# Mutations in a minibinder against the dUTPase YosS

The starting design is a helical minibinder of 74 residues, and the modelling cannot say with confidence how it sits on its target. That target is YosS, the deoxyuridine 5'-triphosphate nucleotidohydrolase of the SPbeta prophage.

Target sequence: MQIKIKYLDETQTRINKMEQGDWIDLRAAEDVAIKKDEFKLVPLGVAMELPEGYEAHVVPRSSTYKNFGVIQTNSMGVIDESYKGDNDFWFFPAYALRDTKIKKGDRICQFRIMKKMPAVDLIEVDRLGNGDRGGHGSTGTK

Starting design: GARETRRETVDLIQELMRDPELPQAMRLTLFSLLNHIRDVDLDEEPYREFLDAARFVRRKFLEGDYEPFEKAFQ

Co-folded model of the target and the binder:
């Protein structure tokens, strides 16, 4: 399976899928300073054409808050299949909880791809007609 | 202590999240904040930063100044 990737310029560190793990690290394309309580879109220096029927999910790395004092404001970025133009570059939406500097090349977030949900019709019924699996009362709240 | 600061932060976020007029961009920011609260140790300093952030969102909501949050989602 192939993903076409275009970098912003020749100065961007090239990214690779690691054999281990399901996520690919993404890097800041430039130095970004963010003051406490400020929002900035951190450029990631990549644009991609995903395989047909796939979308990308962008989330922080486990270390992102600790290392940079930022949170991803949209919780998870969803890069739609149609976001495949030569200038459709990716950004990390960062809210800073303290003054911080992110340096060019820093690994600020990560992504994976997933197959898009197929077309579905929701059919309302009064009963499902199945036996209960059980167990939800012991594990979940809704 | 850290437990009290964490509880105060979660309570404030939950209070804000119950308001049907809270803009979607602020809901997503508060939800993201809740997720990060789960991932930190019980040191007080990160919880104070989270409390400050929640209070900032509350202040902007009460002021009707949504621009900082809407720019992050455009």
């Amino acid at each position: 399976m192939q993903i076409k990737i275009k970098y912003l310029d020749e100065t961007q560190t090239r990214i690779n899928k690691m054999e281990q793990g399901d996520w690919i690290d993404l890097r800041a394309a430039e130095d970004v300073a963010i003051k406490k309580d400020e929002f900035k879109l951190v450029p990631l220096g990549v644009a991609m054409e995903l395989p047909e029927g796939y979308e990308a999910h962008v989330v922080p790395r486990s270390s992102t808050y600790k290392n940079f004092g930022v949170i991803q404001t949209n919780s998870m970025g969803v890069i739609d299949e149609s976001y495949k133009g030569d200038n459709d570059f990716w950004f990390f939406p960062a809210y800073a909880l303290r003054d911080t500097k992110i340096k060019k090349g820093d690994r600020i977030c990560q992504f994976r791809i997933m197959k898009k949900m197929p077309a579905v019709d929701l059919i309302e019924v009064d009963r499902l007609g199945n036996g209960d699996r059980g167990g939800h009362g012991s594990t979940g709240t809704k | 202590g850290a437990r009290e600061t964490r509880r105060e932060t979660v309570d404030l976020i939950q209070e804000l999240m119950r308001d049907p007029e809270l803009p979607q961009a602020m809901r997503l920011t508060l939800f993201s904040l809740l997720n990060h609260i789960r991932d930190v140790d019980l040191d007080e300093e990160p919880y104070r930063e989270f409390l400050d952030a929640a209070r900032f969102v509350r202040r902007k909501f009460l002021e009707g100044d949504y621009e900082p949050f809407e720019k992050a989602f455009q």

All structures and effects described here come from computation, and none from experiment. Each mutant is made from the running best, initially the starting design, and compared with it. Every mutation is in the binder.

## S32→K

Is S32→K a neutral change as far as predicted binding goes? Yes, it is about neutral, and the starting design remains the running best.

The serine, in helix 2, has no reliable contacts to compare. The lysine lies against target S75 and hydrogen bonds to its backbone, but that contact brings no clear overall advantage.

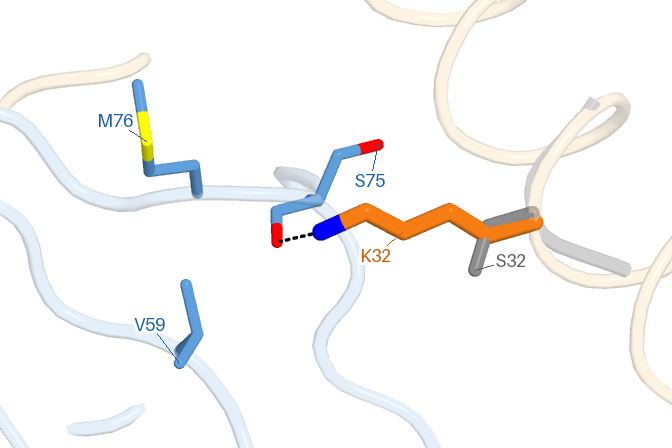
S32→K near target V59, S75 and M76, with the old binder laid onto the new pose, the old side chain gray, the new one orange and target residues blue. Each close-up shows one of several predicted models, with close polar atoms joined by dashes; the discussion ignores those that don't recur across predictions.

## F56→R

How would you summarise the binding consequence of F56→R? Predicted binding is reduced, and the mutation is dropped.

An aromatic ring in helix 3 gives way to a flexible, positively charged side chain. Losing a hydrophobic surface may be the cost, but neither design is placed reliably enough for contacts to show it.

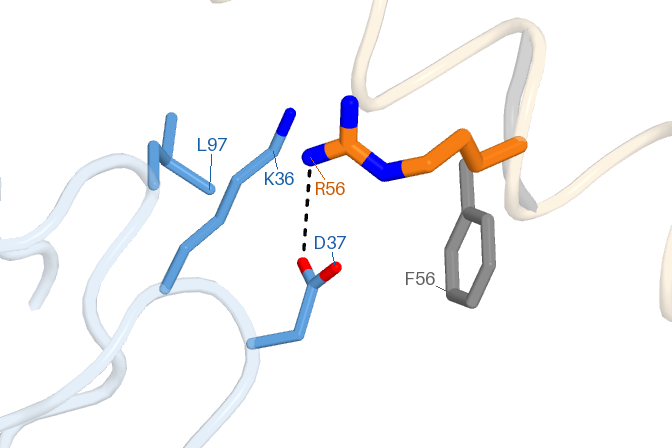
F56→R near target K36, D37 and L97, with the old binder laid onto the new pose.

## F50→W

Does F50→W bring about stronger predicted binding than that of the running best? No, modelled binding weakens, so the phenylalanine stays.

Tryptophan keeps this helix 3 position aromatic while making it bulkier. The pose is uncertain both before and after, which leaves the result unexplained.

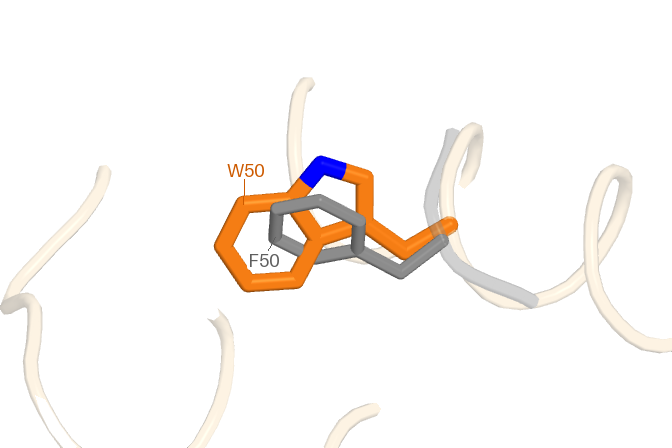
F50→W, with the old binder laid onto the new pose and no target residue near enough to draw.

## P46→E

What consequence does P46→E have for binding to the target? Predicted binding becomes far stronger, and this mutant is the new running best.

With proline at this position in helix 3, the binder has no settled placement. With glutamate it has one, in which E46 packs against target Y65 and K66 and forms a salt bridge with K66. The negative charge suits that lysine. Removing proline, which lacks the backbone NH used in helical hydrogen bonds, may also steady the helix. One substitution cannot separate these effects.

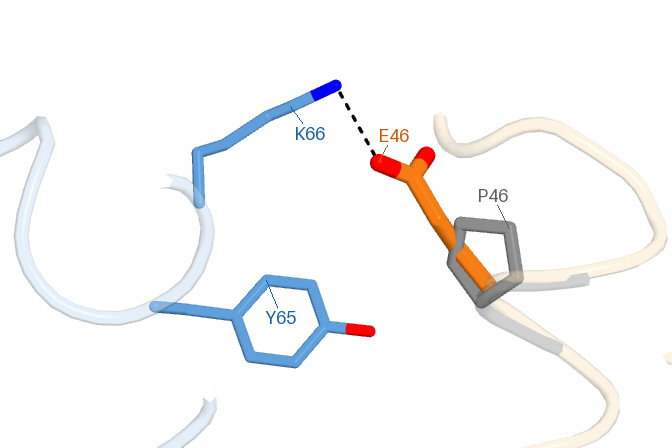
P46→E beside target Y65 and K66.

## F56→L

Would F56→L help or hurt the interaction? It is predicted to hurt greatly, and it is not kept.

In the running best, F56 of helix 3 rests against target D37 and Y95. With leucine, the binder can no longer be placed confidently. Since leucine is also hydrophobic, the site probably depends on the broad, flat ring, a reading that fits the earlier arginine result too.

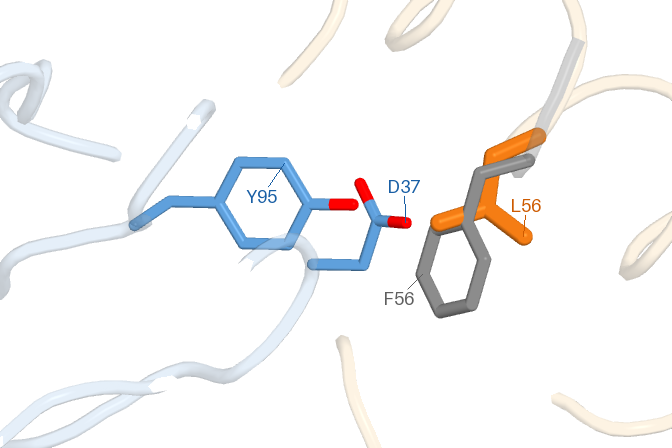
F56→L beside target D37 and Y95.

## L42→F

Is L42→F neutral for binding? No, it is predicted to be highly detrimental, so leucine is retained.

L42 lies in a binder loop and only grazes target Y65. A ring might seem able to extend that contact, yet the mutant has no dependable pose. So light a contact hardly explains the loss; perhaps the loop cannot accommodate the larger side chain.

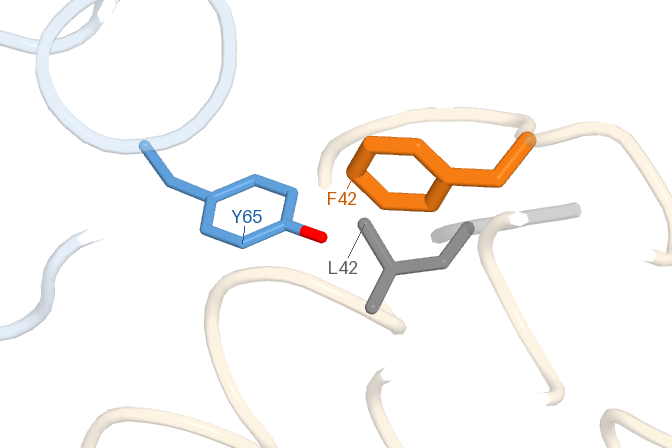
L42→F beside target Y65.

## F50→Y

In short, what does F50→Y do to binding? It sharply reduces predicted binding, and the running best is unchanged.

From helix 3, F50 nestles against target Y65, I71 and L97, a largely hydrophobic patch. Tyrosine adds only a hydroxyl, but the binder's placement becomes uncertain. The site may lack either room or a hydrogen bonding partner for that group.

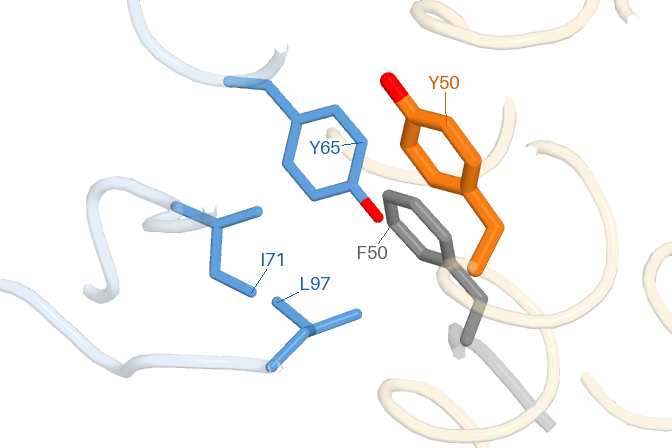
F50→Y among target Y65, I71 and L97.

## A72→L

Does A72→L give stronger binding than the running best? No, predicted binding weakens, and alanine stays.

A72, in helix 4, touches target F39. Leucine keeps that contact and also reaches target K40 and L41, but binder A53 loses its packing against target L97. The extra bulk may shift the binder enough to loosen helix 3, so that a local gain comes at a greater cost elsewhere.

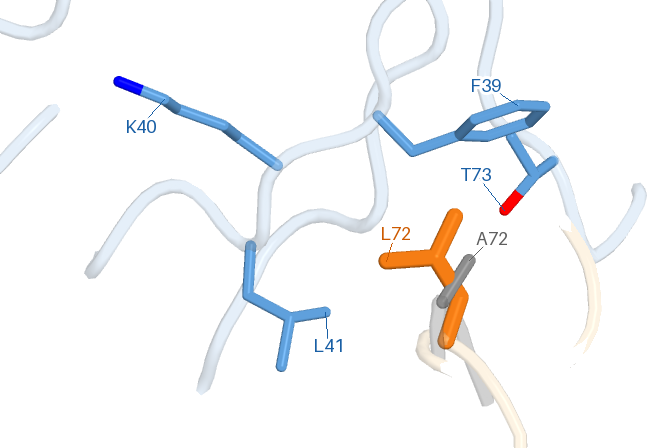
A72→L near target F39, K40, L41 and T73.

## P68→D

What follows for binding from P68→D? Predicted binding becomes stronger, and the running best now carries P46→E/P68→D.

Both proline and aspartate at this helix 4 position lie against target F39, and the mutant actually loses a hydrogen bond from binder S32 to target S75. The contacts therefore do not explain the gain. One possibility is that aspartate frees the backbone from proline's constraint while remaining compact.

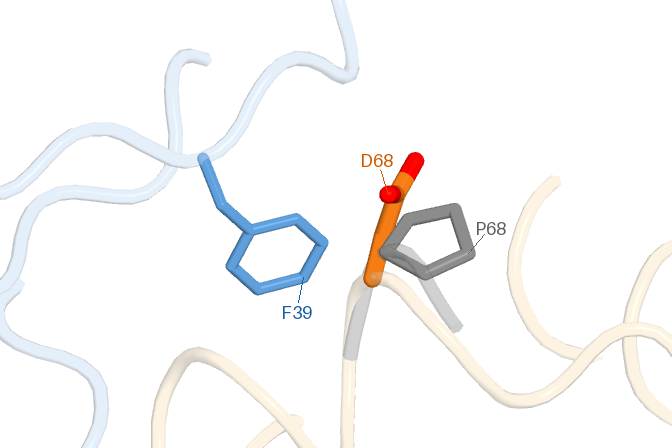
P68→D beside target F39.

## T29→A

Would T29→A help or hurt the interaction with the target? It hurts the modelled interaction badly and is discarded.

T29, in helix 2, just brushes target F39, I71 and T73, whereas alanine makes no consistent contact. Elsewhere, binder A72 gains a backbone hydrogen bond to target T73, and binder F73 meets target F39 and Y95. In exchange, binder S32 loses its hydrogen bond to the backbone of target Q72, while binder E49 and A53 lose their packing on target L97 and Y95, respectively. These scattered changes suggest that threonine helps set how the binder sits.

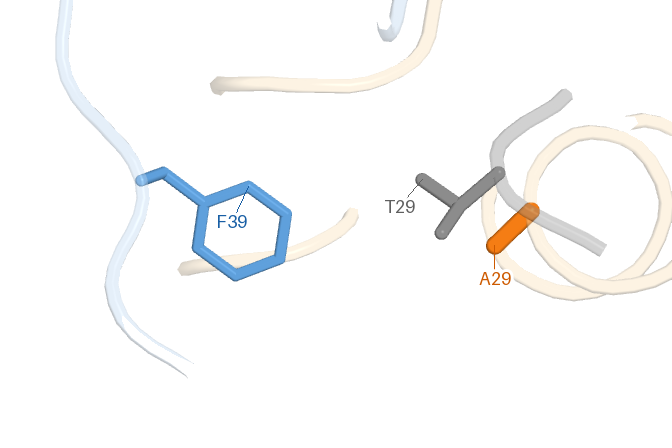
T29→A near target F39.

## F50→L

Is F50→L a neutral change for binding? No, the prediction is strongly detrimental, and the mutation is left behind.

The ring's packing against target Y65, I71 and L97 gives way to an uncertain pose. Leucine adds neither bulk nor polarity, so hydrophobic character alone seems insufficient here. Taken with tyrosine and tryptophan, this points to a need for phenylalanine's particular shape.

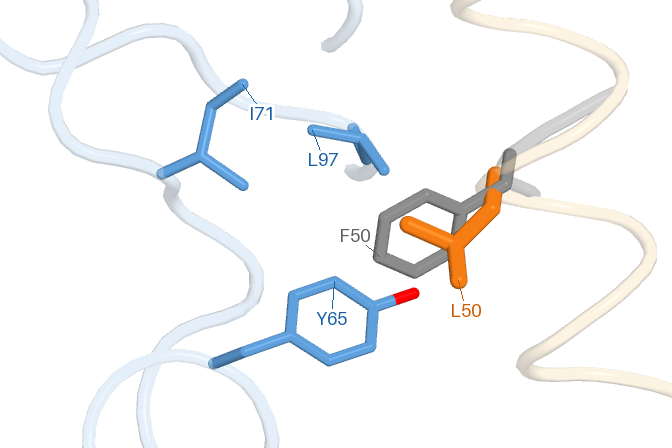
F50→L among target Y65, I71 and L97.

## H36→V

How is the effect of H36→V on binding best summarised? Predicted binding is greatly enhanced, making P46→E/P68→D/H36→V the running best.

Histidine and valine both contact target Y65 from helix 2. With valine, the nearby binder loop also engages target K66, through packing by V40 and a backbone hydrogen bond from D41, although binder F50 loses touch with target I71. The smaller, nonpolar side chain plausibly lets this end of the binder settle closer around target Y65 and K66.

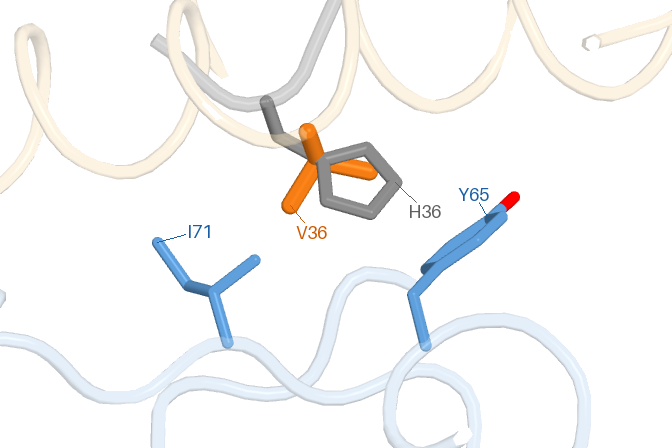
H36→V near target Y65 and I71.

## D68→F

Does D68→F strengthen binding beyond that of the running best? No, predicted binding weakens greatly, so aspartate is kept.

In helix 4, D68 touches only target F39. Phenylalanine spreads across target D37, E38, F39 and Y95, but its binder neighbour F69 loses contact with F39. The new ring may be displacing one that is already well placed. As with A72→L, reaching more of the target need not improve the fit.

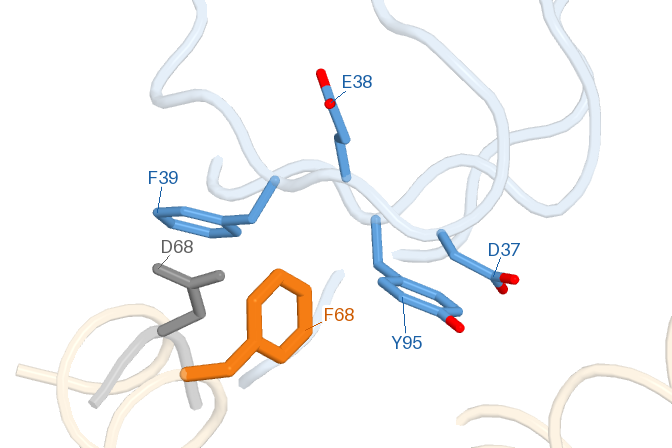
D68→F near target D37, E38, F39 and Y95.

## F50→W in the P46→E/P68→D/H36→V design

What consequence does F50→W have for binding in this background? Predicted binding becomes far weaker, and the running best stands.

Tryptophan preserves the phenylalanine's contacts with target Y65 and L97 and adds a hydrogen bond to Y65. However, binder V36 no longer packs against target Y65, and binder E46 loses its packing on both Y65 and K66. The larger ring appears to push its neighbours away from the target helix.

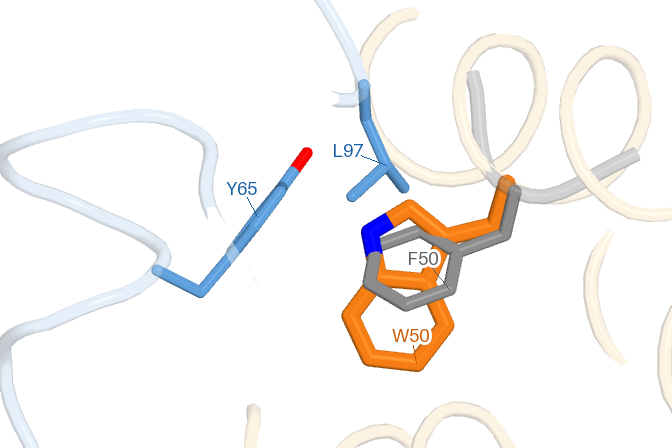
F50→W beside target Y65 and L97.

## F50→V

Would F50→V help the interaction or hurt it? It is expected to hurt severely and is not carried forward.

Phenylalanine spans target Y65 and L97, while valine reaches only L97. Binder S32 gains contact with target I71 but loses its hydrogen bond to the backbone of target S75, and binder E49 comes away from L97. Valine is probably too short to fill the site, and its branching near the backbone is less suited to a helix.

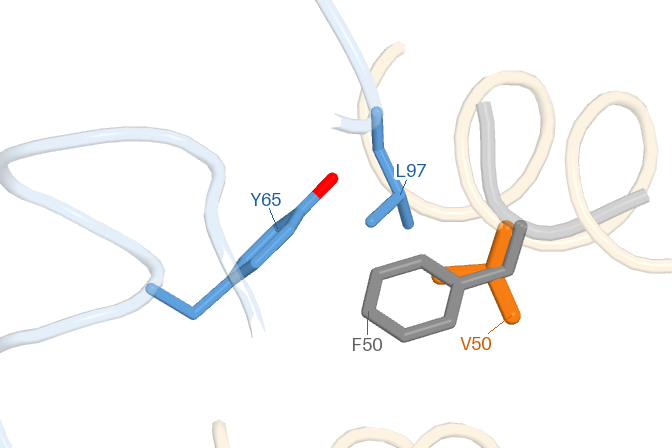
F50→V beside target Y65 and L97.

## F56→M

Is F56→M neutral where binding is concerned? No, it is computed to be very detrimental, so F56 remains.

Methionine touches target D37 and Y95 just as phenylalanine does, and binder F73 gains contact with target T73. These contacts do not account for the drop. Together with leucine and arginine, the result suggests that a nonaromatic chain cannot reproduce the fit of a rigid ring.

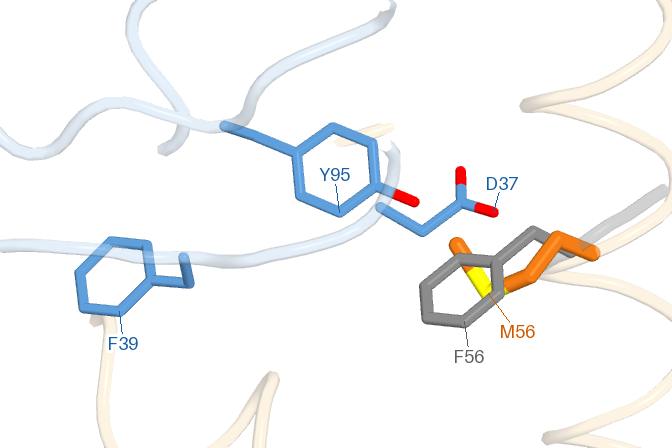
F56→M near target D37, F39 and Y95.

## The final design and what YosS wants from a binder

The best design overall is H36→V/P46→E/P68→D. It is predicted to bind far better than the starting design, and its interface is modelled with confidence.

Final sequence: GARETRRETVDLIQELMRDPELPQAMRLTLFSLLNVIRDVDLDEEEYREFLDAARFVRRKFLEGDYEDFEKAFQ

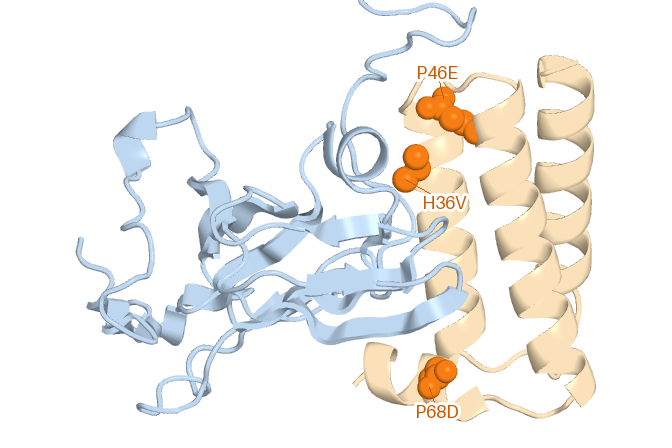
The whole final complex, with the target pale blue, the binder pale orange and the side chains of H36→V/P46→E/P68→D as orange spheres.

The predictions favor a hydrophobic centre that covers target Y65, I71, Y95 and L97, supplied by binder L33, F50, A53 and F56. Phenylalanine outperforms every replacement tried at positions 50 and 56.

Around that centre, acidic side chains meet the target's basic ones. Binder E46 pairs with target K66, E49 with R98 and D52 with K36, though only position 46 is probed by mutation. The predictions also favor a small nonpolar valine at binder position 36, with the adjoining loop against target Y65 and K66, and threonine over alanine at 29. Binder S32 hydrogen bonds to target Q72 and S75, although lysine does about as well in the starting design. Facing target F39, compact residues are preferred around binder F69: aspartate at 68 and alanine at 72.

The predictions argue against proline at binder positions 46 and 68, against replacing either central phenylalanine, and against extra bulk at 42, 68 or 72, especially where a new contact comes at the expense of a neighbour's packing.